Mutating a minibinder against a bacterial DUF4258 protein

The starting design is a helical minibinder of 93 residues, and its target is a bacterial DUF4258 domain-containing protein. All structures and binding changes described here are predictions of a computational model, not experimental observations.

Target sequence: MDLREIRQLVRQGDYEFSVHAQQERLEDNLDITEIESALLGNAEILEEYPNDPRGESCLVLGFTESRPAHVVLGWAKRKLDGSKRLRIITVYIPRLPKWANPRTRGITI

Starting design: GSPNEYNIDLASLSEEEDALEEFMQDIVDEAIAAVSSGELSEKEAAKKYGKKIKKSKFWKNKKFRKKLKAFYKILKINIRLIRLLAERRLRLQ

Computed backbone of the complex, before any changes:
């Protein structure tokens, strides 16, 4: 997975939210448009999970106007024409204890 | 395999909770397909899949019924999002 492809698919609207990601973003008061802006703005891939049994995924750090956001992205079922669709697996605001700062995992686990 | 550090709760699910999660995901996948293809409107999909939820074996269990009620609210959000994204794709063509 790479940021150019991710951003293209997000611009095109070729993505979906998991149930979990919808629940998490609502708990954090994150609008869907804020999540799009975080992915389309100053974003970076922090971690890659190529060997996940459910398929490859990655962790993206992006920024809303007010907060850092972590977005875990994977692949949804392909469209009928065989083209790709992203799945937003989860979204959250990085915080202690798991995250010492938006880029660095905490040491308490 | 590599550790999956974002995988927050999957190892703790019972067989019954796994089946419920599959059921909910299947409903989301079916609704996305129906709305994105134009087969069902947003209202038609919400009605159809709301009925499917209430007819499921999971609806009889009070704990699962509470989860399904919360899920239905999320399902409607996902249905509306898919419609809005389909409109975006048409504008980009």
């Amino acid at each position: 997975m790479d940021l150019r492809e991710i951003r293209q698919l997000v611009r095109q609207g070729d993505y979906e939210f998991s149930v979990h990601a919808q629940q998490e973003r609502l708990e954090d008061n994150l609008d869907i448009t804020e999540i799009e802006s975080a992915l389309l703005g100053n974003a970076e891939i922090l971690e890659e999970y190529p060997n996940d049994p459910r398929g490859e995924s990655c962790l993206v750090l992006g920024f809303t106007e007010s907060r850092p956001a972590h977005v875990v992205l994977g692949w949804a079922k392909r469209k009928l024409d065989g083209s790709k669709r992203l799945r937003i697996i989860t979204v959250y605001i990085p915080r202690l204890p798991k995250w010492a700062n938006p880029r660095t995992r905490g040491i308490t686990i | 395999g590599s550790p999956n550090e974002y995988n927050i709760d999957l190892a703790s699910l019972s067989e019954e909770e796994d089946a419920l999660e599959e059921f909910m995901q299947d409903i989301v996948d079916e609704a996305i397909a129906a709305v994105s293809s134009g087969e069902l409107s947003e209202k038609e999909a919400a009605k159809k899949y709301g009925k499917k939820i209430k007819k499921s074996k999971f609806w009889k269990n009070k704990k699962f019924r509470k989860k399904l009620k919360a899920f239905y609210k999320i399902l409607k959000i996902n249905i509306r999002l898919i419609r809005l994204l389909a409109e975006r794709r048409l504008r980009l063509q």

The binder's fourth helix supplies most of the interface, running from target V19 and Q22 toward Q12 and E36. Its second helix meets target E16 and R87, while its first reaches target Y49, V72 and R105. Each design below mutates the reference, meaning the best binder so far, which is initially the starting design.

What happens with S2N and Y6I together? Binder S2, in the opening loop, has no lasting contact. Y6, in the first helix, lies against target Y49 and V72 and hydrogen-bonds to D52 and S57.

Result: The pair is predicted to impair binding severely and is dropped. Neither new residue holds onto the target. Losing tyrosine's ring and hydroxyl is the likely cause, though neither mutation is tested alone.

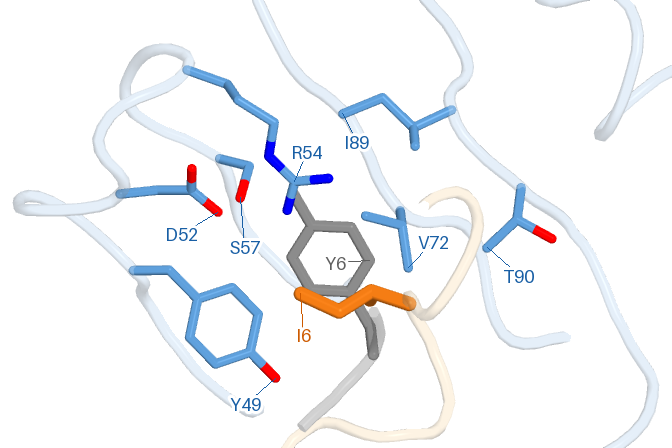
Y6I near target Y49, D52, S57 and V72, with the old side chain gray, the new one orange and target residues blue. In every panel, a dashed line is a polar contact in that particular model; a bond that most other predictions lack is treated as absent in the text.

How do N78E and I82E affect the fourth helix? Binder N78 hydrogen-bonds to target Q22 and the backbone of F17, while I82 only grazes target Y15.

Result: Binding is predicted to improve greatly, and this design becomes the reference. E78 keeps a bond to target Q22 and rests against F17 without the backbone bond. E82 forms a salt bridge with target R85. That charge pairing may explain the gain, but this design cannot separate the mutations.

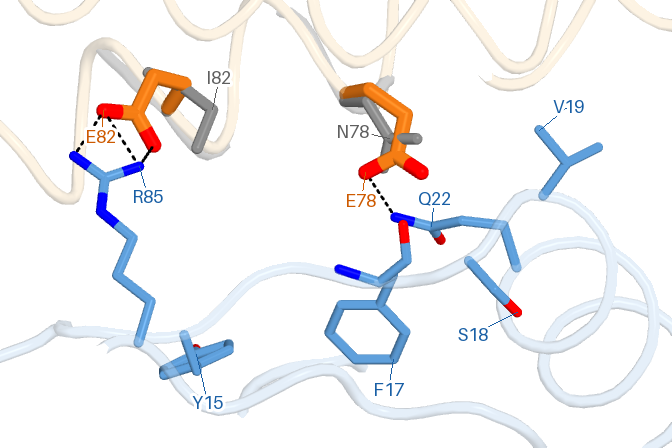
N78E and I82E with target Y15, F17, Q22 and R85.

What does L92R do? Binder L92, at the end of the fourth helix, leans on target Q12.

Result: It is predicted to be tolerated, and the reference stays. Arginine only brushes target Q12, suggesting that this contact contributes little.

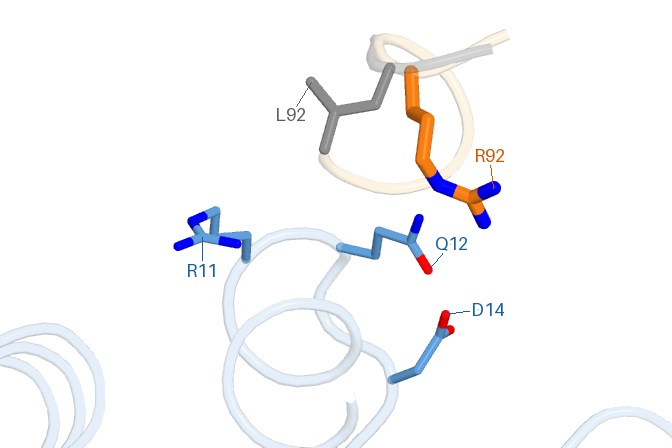
L92R beside target R11, Q12 and D14.

What about N4Q in the opening loop? Binder N4 makes only glancing contact with target R54.

Result: Predicted binding is about the same, so N4 remains. The pose shifts and glutamine finds no stable partner, but there is probably little to lose here in this reference.

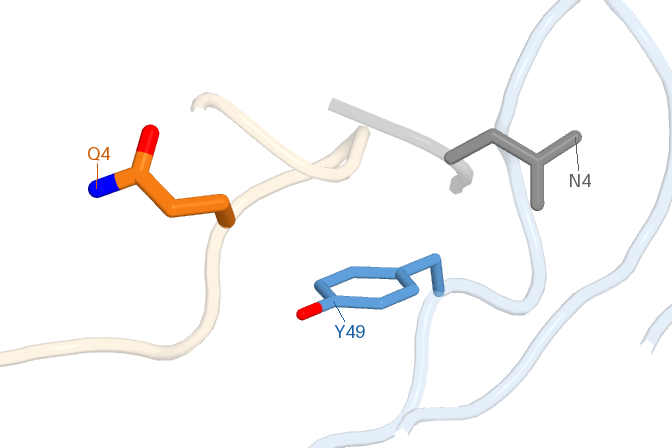
N4Q near target Y49, with the old binder laid onto the new pose.

How does E78Y fare with R89Q? Binder E78 contacts target F17 and Q22. R89 hydrogen-bonds to the backbone of target G13 and forms a salt bridge with D14, although the target's positive R85 is close.

Result: The combination is predicted to be very damaging and is set aside. In a shifted pose, Y78 lies against target V19 and Q22 and bonds to the V19 backbone, while Q89 hardly reaches the target. The lost salt bridge, the bulky ring or both could be responsible.

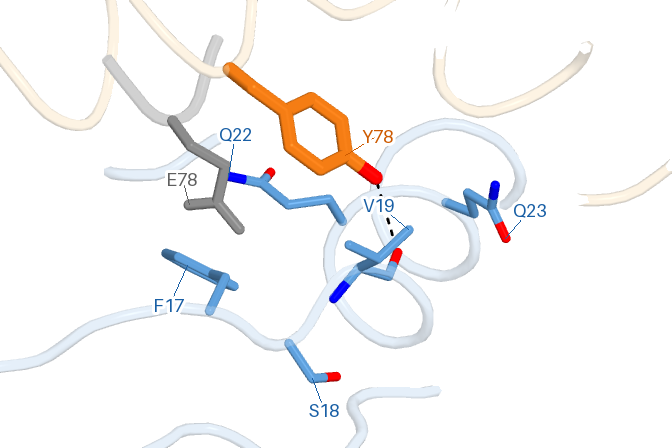
E78Y among target F17, V19 and Q22.

What follows from N4E with R88P? Binder N4 skims target R54. R88, in the fourth helix, hydrogen-bonds to the backbone of target V10 and R11, rests on Q12 and pairs with E36.

Result: Binding is predicted to be greatly impaired, and the reference stands. The binder cannot be placed reliably, so its new contacts are unknown. Proline cannot reproduce arginine's bonds and tends to break helices, making it the likelier culprit, though N4E may contribute.

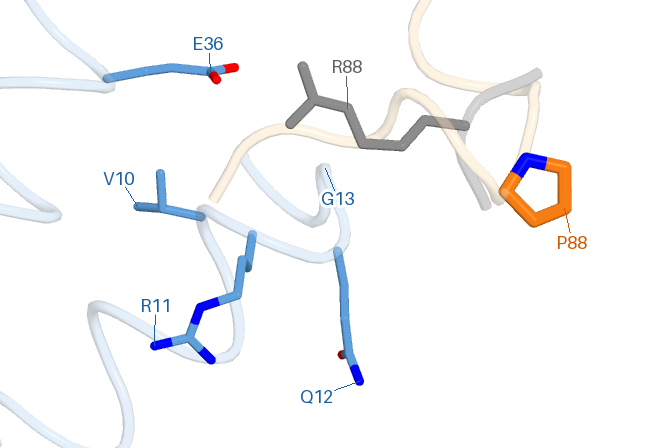
R88P near target V10, R11, Q12 and E36, with the variant laid onto the earlier design's pose.

What is the effect of D9F? Binder D9, in the first helix, has no persistent target contact.

Result: The mutation is predicted to be advantageous and joins the reference. F9 settles against target H20, plausibly because the rings pack well together. The pose also shifts: binder S2 meets target R105, and binder N4 replaces Y6 against target Y49 and bonds to S57. This rearrangement may supply part of the gain.

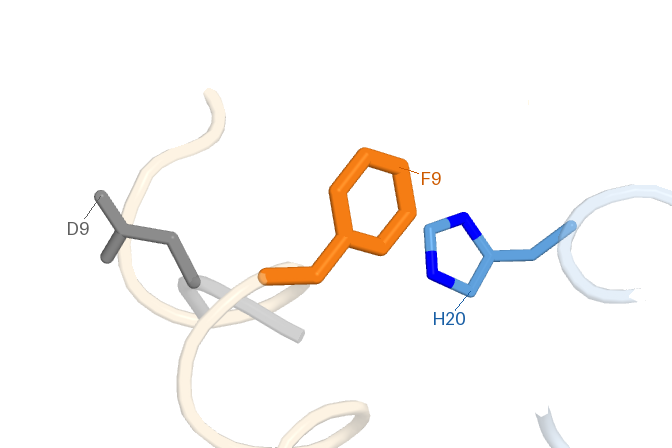
D9F beside target H20.

How do F9D and M24F act together? Binder F9 sits against target H20, and M24, in the second helix, against target V19.

Result: They are predicted to impair binding and are not kept. F24 still touches target V19, while D9 forms a salt bridge with target R105 in an altered pose. The bridge apparently fails to make up for the ring contact, in keeping with D9F, though the effect of M24F alone is unknown.

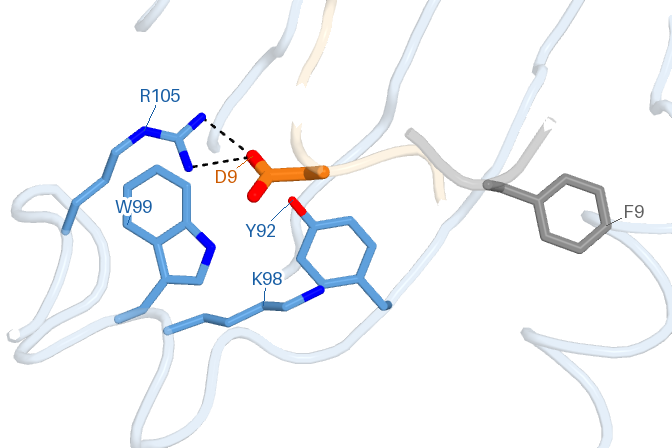
F9D near target Y92, K98, W99 and R105, with the old binder laid onto the new pose.

What does S2K change? Binder S2 now rests against target R105.

Result: Lysine is predicted to be tolerated but is not adopted. It keeps the contact despite the like charges, and the backbone of binder P3 gains a bond to target R105, perhaps offsetting the repulsion.

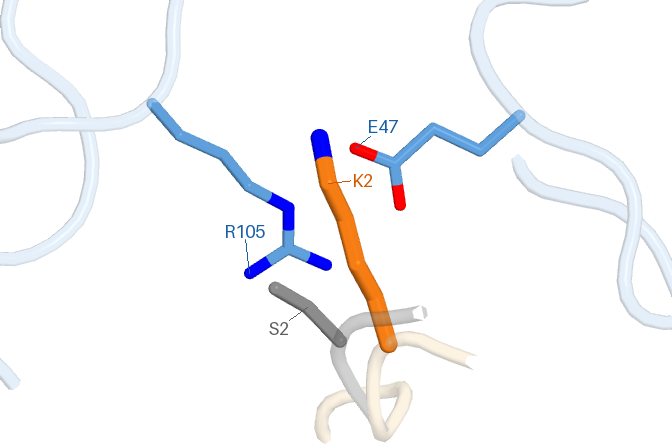
S2K with target E47 and R105.

What comes of N4T with N7Y? Binder N4 now lies against target Y49 and V72 and hydrogen-bonds to D52 and S57. Binder N7, in the first helix, bonds to target D52 and R54.

Result: This design is predicted to be damaging, so both asparagines stay. T4 still touches target Y49 and V72, and Y7 leans on target D52 and R54, but their hydrogen bonds are gone. Packing alone seems insufficient on this partly polar patch.

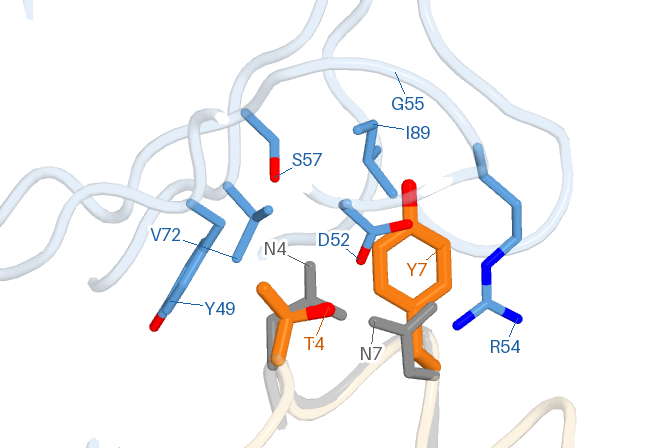
N4T and N7Y among target Y49, D52, R54, S57 and V72.

How does S2Q compare? It lengthens the binder side chain beside target R105 without adding charge.

Result: Predicted binding hardly changes, and the reference is retained. Glutamine keeps the contact, and a new backbone bond from binder P3 to target R105 brings no evident benefit.

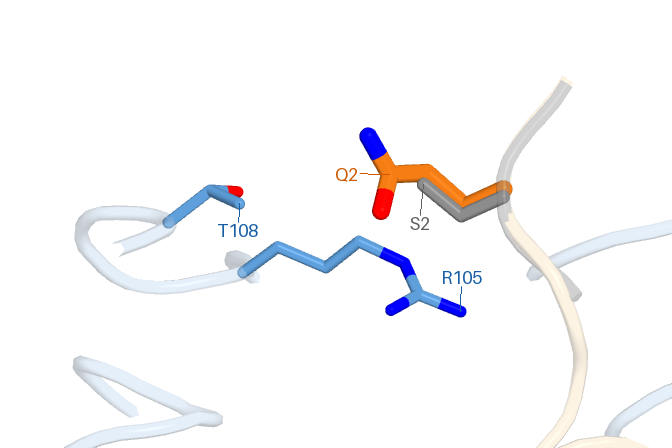
S2Q near target R105 and T108.

What happens with N4Y alone? It replaces the binder asparagine nestled among target Y49, D52, S57 and V72.

Result: Tyrosine is predicted to impair binding and is discarded. It makes no lasting contact, binder P3 takes over against target Y49 and V72, and binder N7 loses its bond to target D52. The ring is probably too large for the site asparagine occupies in this pose.

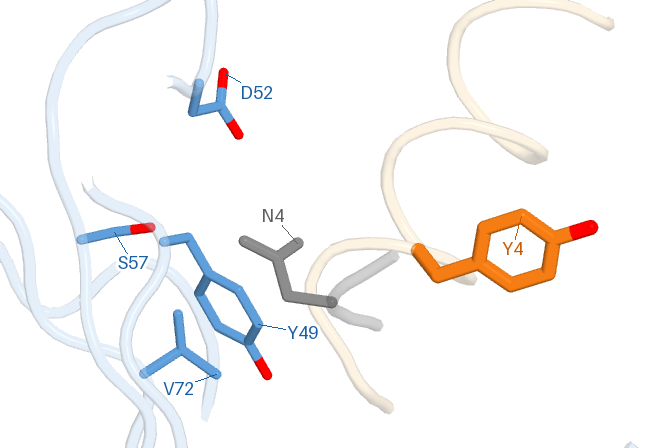
N4Y with target Y49, D52, S57 and V72.

What does L92H do where the binder's leucine meets target Q12?

Result: It is predicted to be neutral, and leucine stays. Histidine has no steady partner, again suggesting that the contact is dispensable.

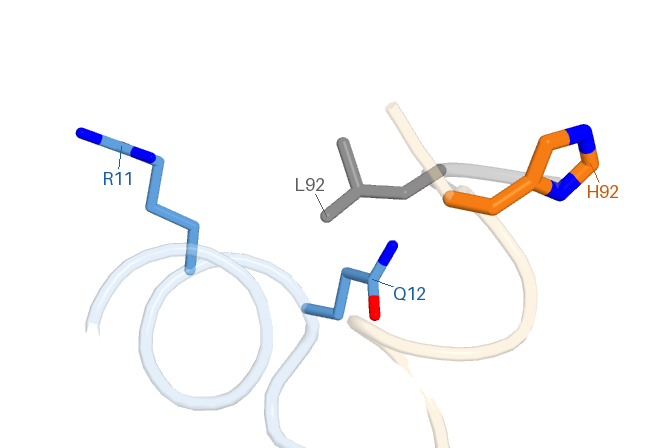
L92H beside target R11 and Q12.

And L92S, which puts a small polar residue in place of that leucine on target Q12?

Result: Serine is predicted to be tolerated, leaving the reference unchanged. It scarcely reaches target Q12, so size seems to matter little at this edge of the interface.

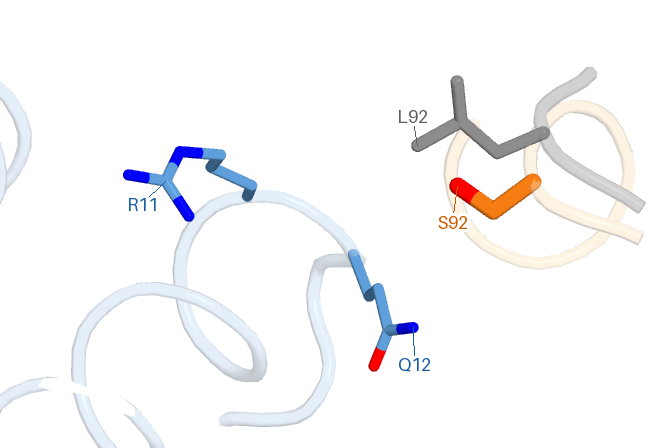
L92S beside target R11 and Q12.

What about S2E, which places a negative charge where binder S2 touches target R105?

Result: No real change in binding is predicted, so serine remains. Glutamate lies against target R105 without forming a salt bridge, which may be why the opposite charge adds nothing.

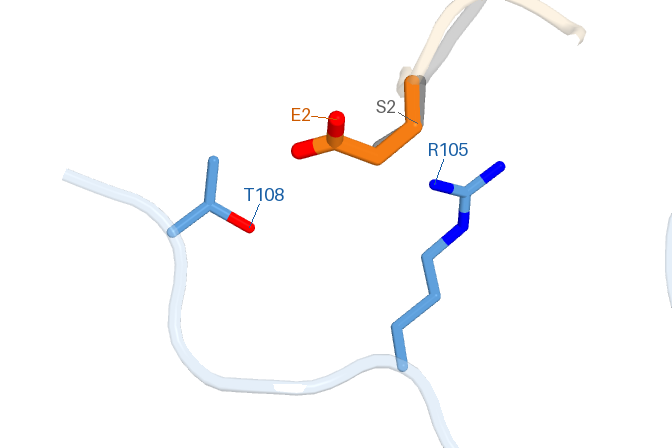
S2E near target R105 and T108.

How does E78N, a return to the starting residue, fare? Binder E78 rests on target Q22 and hydrogen-bonds to it.

Result: It is predicted to improve binding and enters the reference. N78 keeps target Q22 and regains the bond to the F17 backbone, probably because its amide can donate a hydrogen bond where glutamate cannot. Binder D29 also recovers a salt bridge with target R87. This hints that the earlier paired gain came from I82E, although the pose has since shifted.

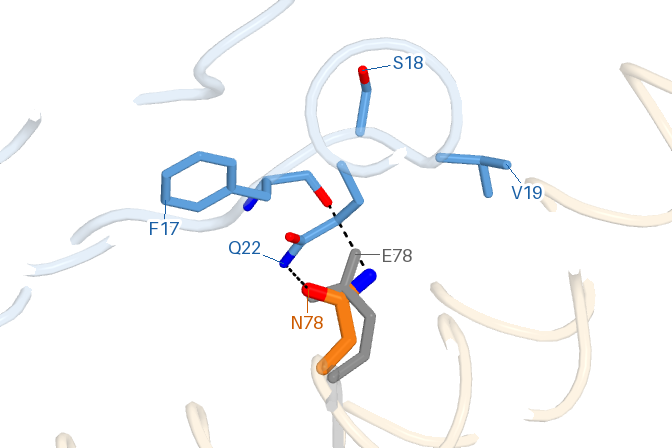
E78N among target F17, S18, V19 and Q22.

The best design overall is this one, carrying D9F and I82E. It is predicted to bind far better than the start, and its interface is modelled with confidence.

Final design: GSPNEYNIFLASLSEEEDALEEFMQDIVDEAIAAVSSGELSEKEAAKKYGKKIKKSKFWKNKKFRKKLKAFYKILKINIRLERLLAERRLRLQ

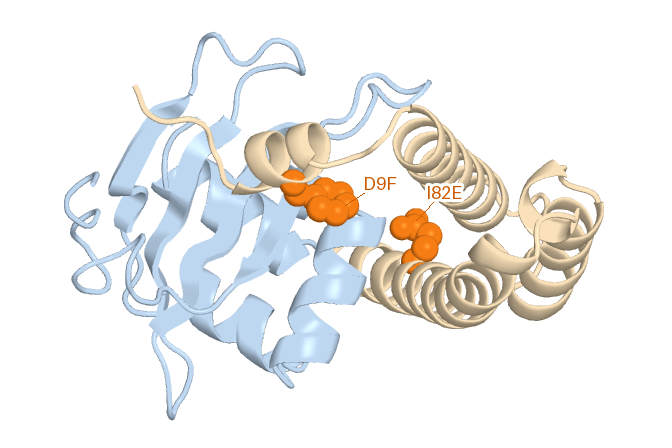
The whole final complex, with the target pale blue, the binder pale orange and the side chains changed by D9F and I82E as orange spheres.

What does this target want from a binder? Along the binder's fourth helix, the predictions favor a short amide at 78 for target F17 and Q22, and probably an acid at 82 for target R85. They also favor keeping arginines at 88 and 89, which reach the target backbone and its acids E36 and D14, though that evidence comes from paired mutations. Hydrophobic binder residues F71, I74, L81 and L85 line the same face but are untested.

Near the binder's N-terminus, the predictions favor an aromatic ring at 9 for target H20 and asparagine at 4 for the patch around target Y49 and D52, with Y6 and N7 probably worth keeping. Binder positions 2 and 92 accept varied side chains without predicted gain. The models argue against a bulky ring at 4, and less directly against one at 78, proline in the fourth helix, and trading hydrogen bonds for packing alone.